Changing the interface of a minibinder against a DUF4352 domain protein

The target was a DUF4352 domain-containing protein from Actinomycetota, of which the sequence shown may represent a single domain. The starting design was a helical minibinder of 68 residues.

Target sequence: MAVLALAGCAAVPTYPVGTAWDAPPGWRLSVTGMRCGPAATLDPGDPDEQDTCLVEVAYRNIGDRARPFSGTTDEPGPTWRLVGYDAQAGEFHGRARPTAPTPPGGSGTAQLVFEVPSGLRLSRVLVGDAIVRLSG

Starting design: GPTFAELLRNDEEFRRIFIAFLREWYGEGAVRLLERALKNERRFRRFLVDLEATIPAYYAYYRRAKAQ

In silico complex, binder last:
Amino acid sequence: MAVLALAGCAAVPTYPVGTAWDAPPGWRLSVTGMRCGPAATLDPGDPDEQDTCLVEVAYRNIGDRARPFSGTTDEPGPTWRLVGYDAQAGEFHGRARPTAPTPPGGSGTAQLVFEVPSGLRLSRVLVGDAIVRLSG
Amino acid sequence: GPTFAELLRNDEEFRRIFIAFLREWYGEGAVRLLERALKNERRFRRFLVDLEATIPAYYAYYRRAKAQ
């Protein structure tokens, strides 16, 4: 039983950083790391008063059509939600930076961007249909 | 030579081809985002950071378009 400290999620699988899983529609994903710091450094188009957490995702297109993993900031990328959680189960919605069109069998990396209060670190992230533990 | 950002702002043909690239792979929403970004310095900086990973793919697209 995975008890989610994250009130917005039903019981979903939880993986450590580095574990690969298959996520619909047709992506093999692995969260490879996270770093947090001032938005002026990590997301320089944003207000200076916030911090940013960047979550790195390795992806492979296991579908049958060339496509980007993620589109623009105004459009959802994958068909799932991107939510970061701190140790107190606070929720922080994220976005994925656009990625290059990727052929079937192709791979790349994406950056998931979460705006957080200064000094806050994420402990978990929901990426589509899975939770990944970010503490290391 | 000029940067991607300078070309996007100042070279009408470069920008038109970039709009076609965005429309093809990312849809009309991406085109509208570019249009707003060109009118606002803060949005433009964010746009450039966000689309950094697409730039090499666009240059390949651009070269193919120019070769035709």

All structures and outcomes described here were computed, so they are forecasts of binding and not measurements.

The starting design sat across a group of proline-rich target loops. From the binder's helix 2, W25 lay against target A66, R67 and P101, while Y26 rested on target P68 and G71 and formed a hydrogen bond with the backbone of target T99. In helix 3, binder A30 and L33 met target T72, and binder R36 formed a salt bridge with target D74.

Helix 4 supplied both charged and nonpolar contacts. Binder R46 paired with target D43, D46 and E115, and binder D50 with target R95 and R97, although each also lay near a like charge (target R95 and D43, respectively). Binder V49 touched target P44, L51 touched target P98, and T54 covered target P98 and T99.

Each candidate was made from, and compared with, the best design so far, called the parent sequence. All changes were made in the binder.

1. The change F21N, in helix 2, gave a large predicted loss. F21 had only grazed target P101, yet with asparagine in its place the binder could not be positioned reliably on the target. So light a contact hardly explains the result. The aromatic ring may also have supported the binder's own structure, a task to which a small polar amide is poorly suited.

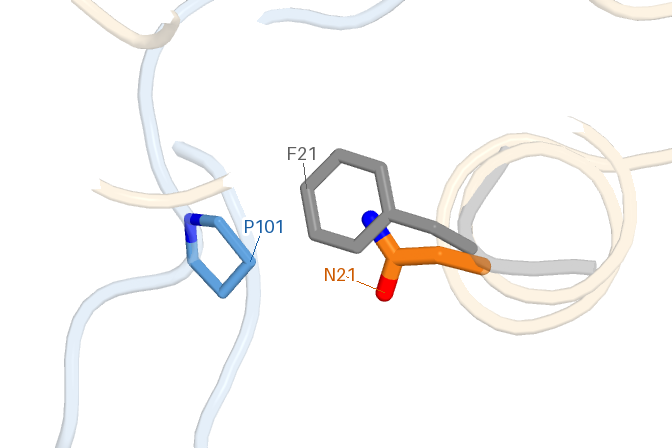
F21N near target P101, with the candidate overlaid on the parent's pose, the old side chain in gray, the new one in orange and target residues in blue. Here and below, any dashes link polar atoms that lie close in one sampled model; the text follows the consensus of the predictions, so the two can differ.

2. With W25V, one turn further along helix 2, the modelled interaction became much weaker. The tryptophan had spread over target A66, R67 and P101, whereas the valine candidate had no dependable binding position. Aromatic rings stack well against proline, and valine, though nonpolar, probably lacked the reach and flat face needed to cover P101.

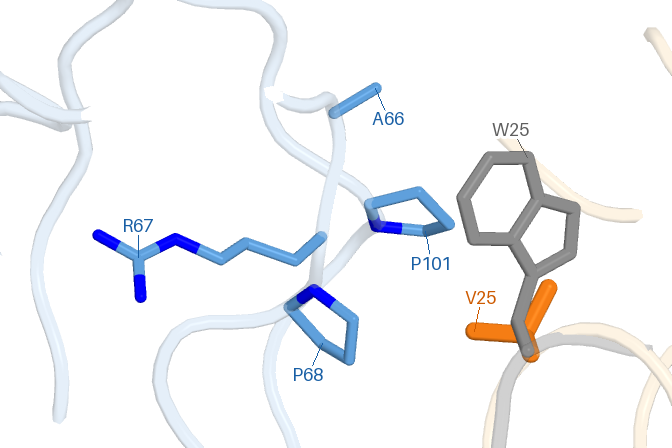
W25V overlaid on the parent's pose, with target A66, R67, P68 and P101.

3. D50N and A57Q, both in helix 4, were together predicted to be strongly deleterious. D50 had formed salt bridges with target R95 and R97 and touched target T73, while A57 had just brushed target A100 and P101. The candidate's placement was uncertain. Asparagine keeps the shape of aspartate but lacks the charge that attracts arginine, which offers a plausible explanation. However, the longer glutamine could also have crowded the target loop, and the two effects were not separated.

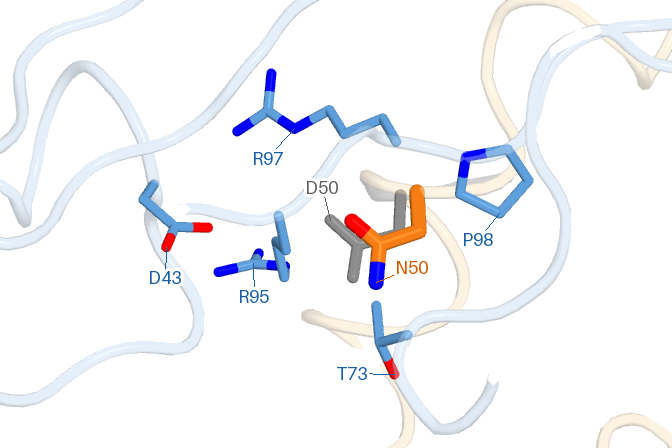
D50N overlaid on the parent's pose, with target D43, T73, R95, R97 and P98.

4. Combining Y26A in helix 2 with L51Q in helix 4 produced a large predicted loss, and no well-defined complex emerged. Alanine lacked both the ring that had rested on target P68 and G71 and the hydroxyl that could bond to the backbone of target T99. Glutamine put a polar group where leucine had met the nonpolar ring of target P98. Either change, or both, could have been responsible.

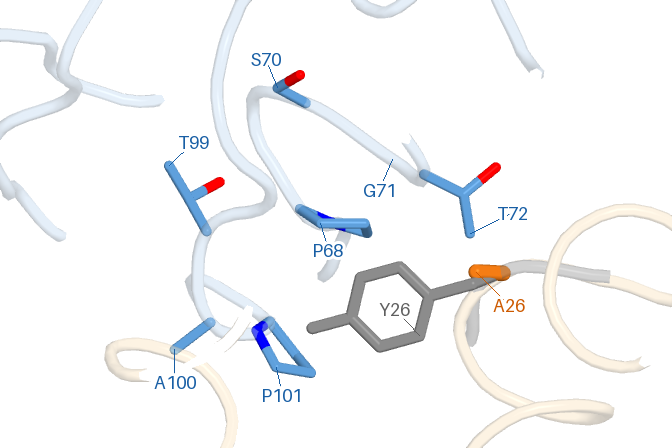
Y26A overlaid on the parent's pose, with target residues including P68, G71 and T99.

5. The next candidate carried L33V in helix 3 and V49R in helix 4, and its modelled interaction was far weaker. In the parent sequence, L33 had lain against target T72 and V49 against target P44, but the new arrangement could not be established with confidence. Valine may have been too short to reach T72. Arginine, for its part, brought bulk and positive charge to a small nonpolar contact not far from target R97.

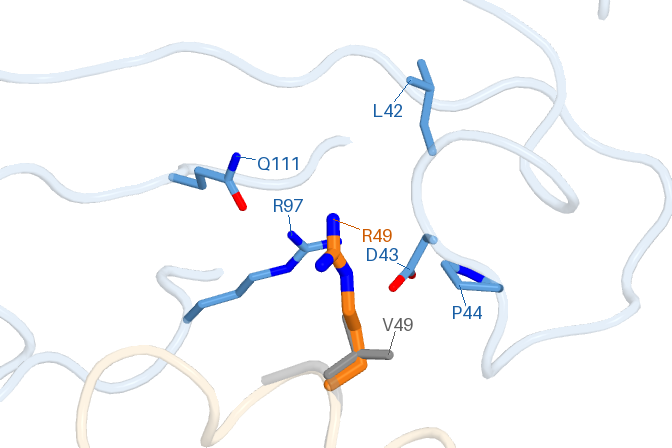
V49R with target L42, D43, P44, R97 and Q111.

6. A53V, in helix 4, was predicted to be strongly deleterious. The alanine had made only glancing contact with target P98 and A100, and the valine pressed against target T99 instead. Its neighbours shifted as well: binder D50 gave up its close packing with target R97 and met P98, while binder T54 lost P98. The branched side chain seems to have displaced the helix from a closer fit, so that a new contact came at the expense of existing ones.

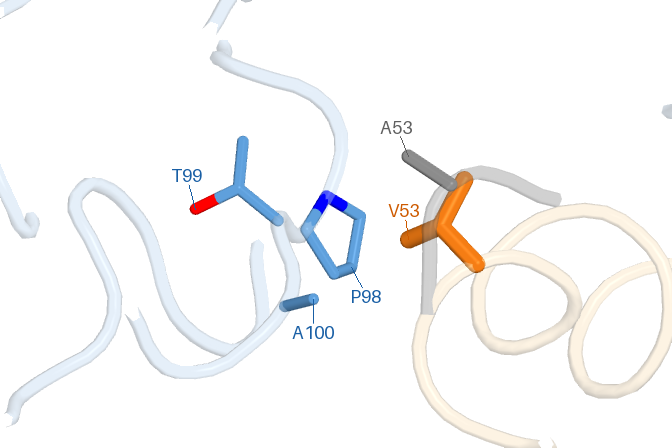
A53V with target P98, T99 and A100.

7. Replacing the helix 2 tryptophan with histidine, W25H, led to a large predicted loss. The binder no longer settled into a trustworthy position, leaving nothing definite in place of the contacts with target A66, R67 and P101. Histidine is aromatic, but its ring is small and polar. Taken with the valine result, this suggested that the position needed a ring that was both sizeable and hydrophobic.

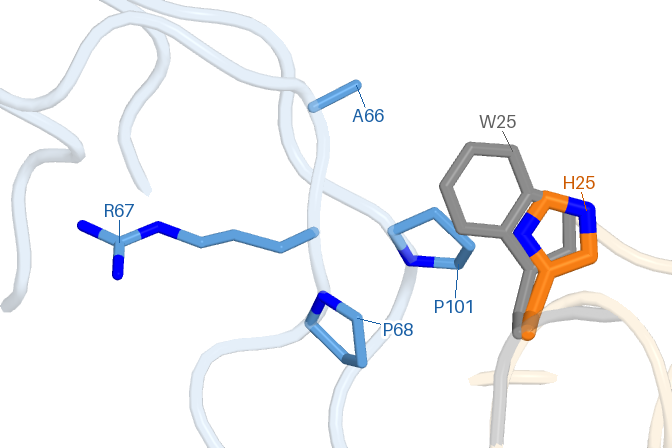
W25H overlaid on the parent's pose, with target A66, R67, P68 and P101.

8. T54V, in helix 4, gave a predicted gain. Valine covered target P98 and T99, just as threonine had. The two side chains have nearly the same shape, but valine carries a methyl group in place of the hydroxyl. The likely benefit was a more nonpolar surface against the proline, with no added bulk. This candidate became the parent sequence.

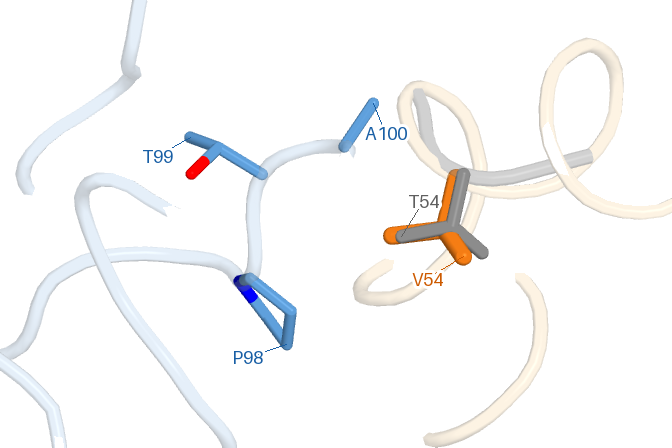
T54V with target P98, T99 and A100.

9. A60E, further along helix 4, was predicted to be neutral. Neither alanine nor glutamate made a lasting contact with the target. Elsewhere, the salt bridge between binder R46 and target D43 disappeared without an evident cost, suggesting that this particular pairing was dispensable. The change was not kept.

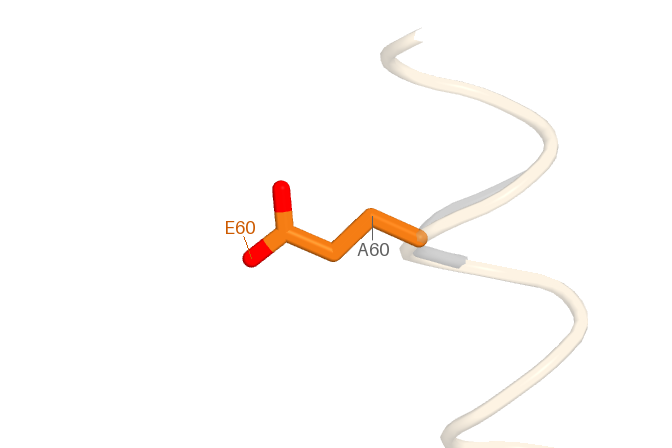
A60E, with no target residue near enough to be drawn.

10. After G29S in helix 3, the modelled interaction was essentially unchanged. Glycine had skimmed target D74 and E75, and serine skimmed target T73. This position at the rim apparently had room for a small side chain but offered it no firm partner. The parent sequence retained G29.

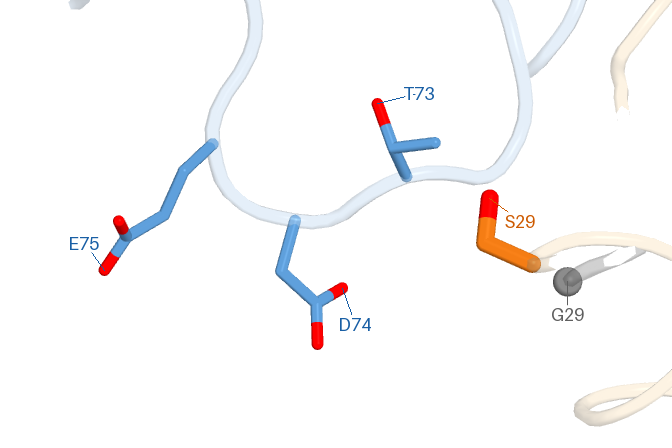
G29S with target T73, D74 and E75.

11. T3S, in the loop at the binder's N terminus, and K66R, near the end of helix 4, brought neither a predicted gain nor a loss. Both positions stayed clear of the target before and after. Each change also preserved the side chain's character, a small alcohol in one case and a positive charge in the other. Neither was carried forward.

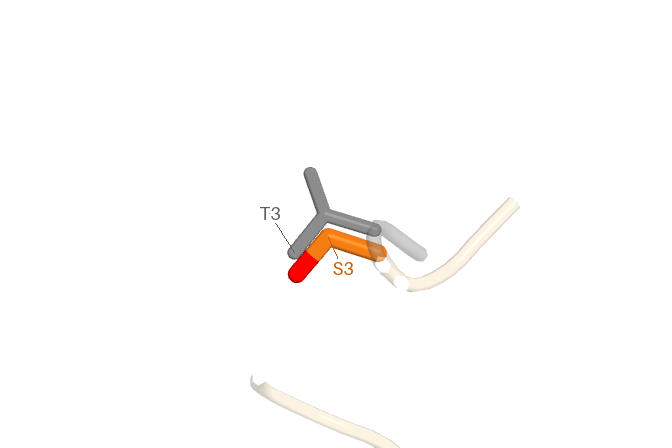
T3S, with no target residue within drawing range.

12. When F21K in helix 2 was paired with R46Y in helix 4, the modelled interaction weakened sharply and the binder's placement became unreliable. In the current parent sequence, F21 lay against target P101, while R46 touched target G45 and formed salt bridges with target D43, D46 and E115. Tyrosine could not supply a positive charge to that acidic cluster, and lysine offered no ring to the proline. The earlier F21N result made position 21 a suspect, so the loss could not be assigned to R46Y alone.

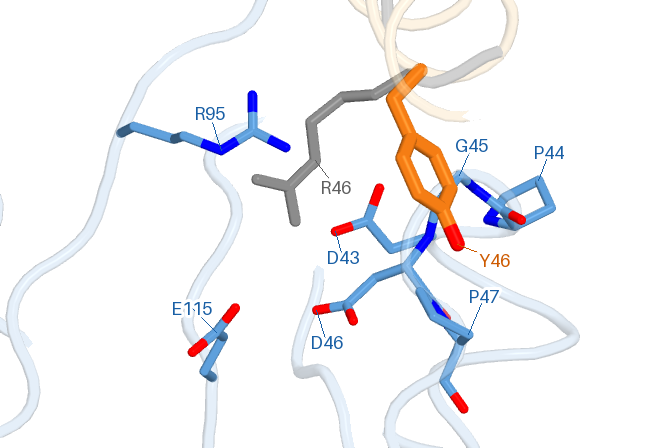
R46Y overlaid on the parent's pose, with target residues including D43, G45, D46 and E115.

13. R32Y in helix 3 and R45E in helix 4 together caused a large predicted loss, with no clear docking arrangement. R32 had only just reached target E75, and R45 had lightly touched target P44 and G45. These marginal contacts do not account for the size of the effect. Both arginines faced acidic stretches of the target, however, so removing one positive charge and reversing the other may have cost longer-range attraction.

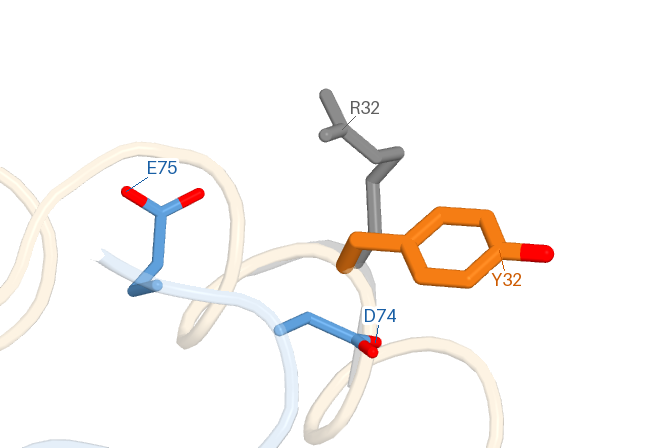
R32Y overlaid on the parent's pose, with target D74 and E75.

14. V54K, in helix 4, was predicted to be highly deleterious. Valine had fitted against target P98 and T99, but the lysine candidate found no convincing position on the target. A long, charged side chain was probably hard to accommodate in this close contact, especially near the positive charge of target R97. The order of valine, then threonine, then lysine was consistent with a preference for a compact nonpolar group.

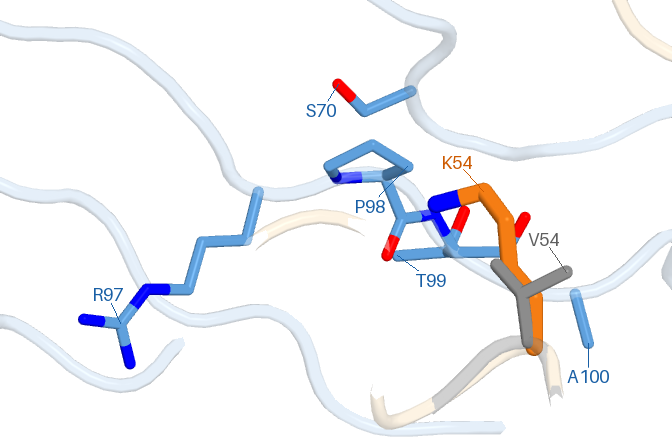
V54K overlaid on the parent's pose, with target residues including R97, P98 and T99.

15. With F21Y in helix 2 and L51W in helix 4, the modelled interaction became stronger. Tyrosine kept the contact that phenylalanine had made with target P101. L51 only grazed target P98 in the parent sequence, whereas tryptophan lay firmly against it. The broad indole ring meeting a proline was the more visible difference, but neither change was tested alone, so the predicted gain belonged to the pair. Both were carried into the new parent sequence.

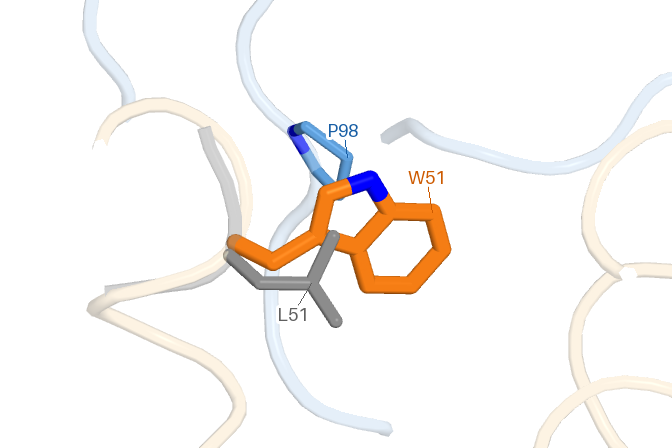
L51W with target P98.

16. W25F in helix 2, combined with W51Y in helix 4, resulted in a predicted loss. F25 still met target P101 but no longer reached target A66 or R67, and Y51 remained against target P98. Binder Y26 also shifted, leaving target G71 and touching P98. Both changes reduced the size of an aromatic ring, and this candidate alone could not show which mattered.

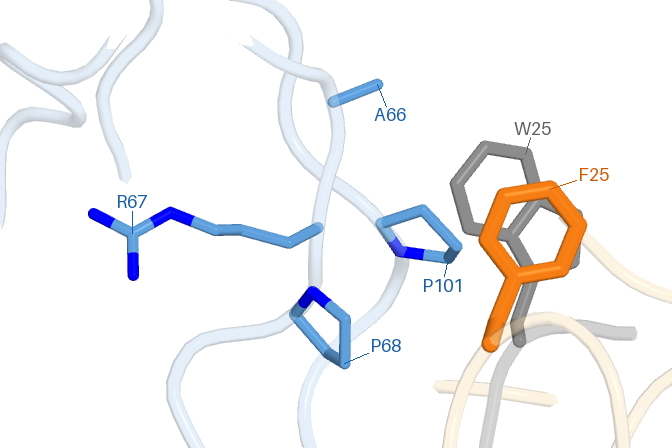
W25F with target A66, R67, P68 and P101.

17. On its own, W25F was predicted to be neutral. Phenylalanine again kept target P101 while giving up target A66 and R67, which suggested that covering the proline was the main task of this helix 2 position. The result also implicated W51Y in the preceding loss, at least in the presence of F25, perhaps because tyrosine covered target P98 less fully than tryptophan. The parent sequence kept W25.

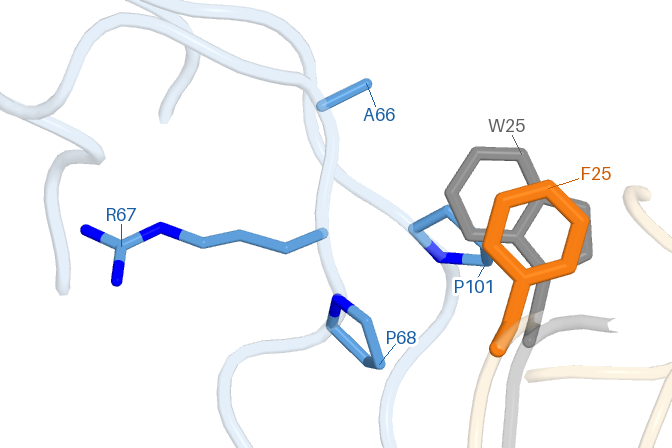
W25F as a single change, with target A66, R67, P68 and P101.

The best design overall was candidate 15, which differed from the start by F21Y, L51W and T54V. Its modelled interaction was far stronger than that of the starting design, and its interface was predicted with confidence.

Final design: GPTFAELLRNDEEFRRIFIAYLREWYGEGAVRLLERALKNERRFRRFLVDWEAVIPAYYAYYRRAKAQ

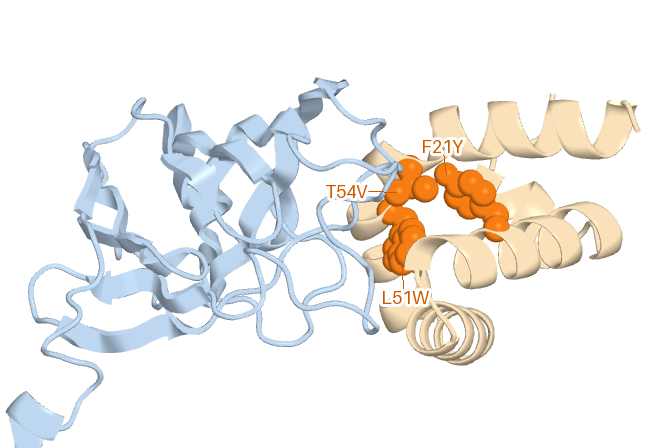
The final complex, with the target in pale blue, the binder in pale orange and the side chains that differ from the start as orange spheres.

Against this target, the predictions favored covering the loop prolines with aromatic or nonpolar side chains. Target P101 was best met by a large aromatic ring at binder position 21 (phenylalanine or tyrosine) and another at position 25 (tryptophan or phenylalanine). Target P98 was best served by tryptophan at position 51 and compact valine at position 54, with alanine left at position 53. The final design also kept Y26 against target P68 and G71, hydrogen-bonded to the backbone at T73 and T99, and placed V49 on target P44 and R42 on target P47.

Beside these contacts, the favored designs matched the target's charges, with binder R46 facing target D43 and D46, and binder D50 facing target R95 and R97. The case for keeping Y26, R46, V49 and D50, like that for R32, L33 and R45, was less direct, since each was replaced only alongside another change. The predictions argued against small or polar residues at positions 21 and 25, extra bulk at 53, lysine at 54, and probably the removal of charges that complemented the target. The changes tried at the rim or away from the interface, at positions 3, 29, 60 and 66, offered no predicted benefit.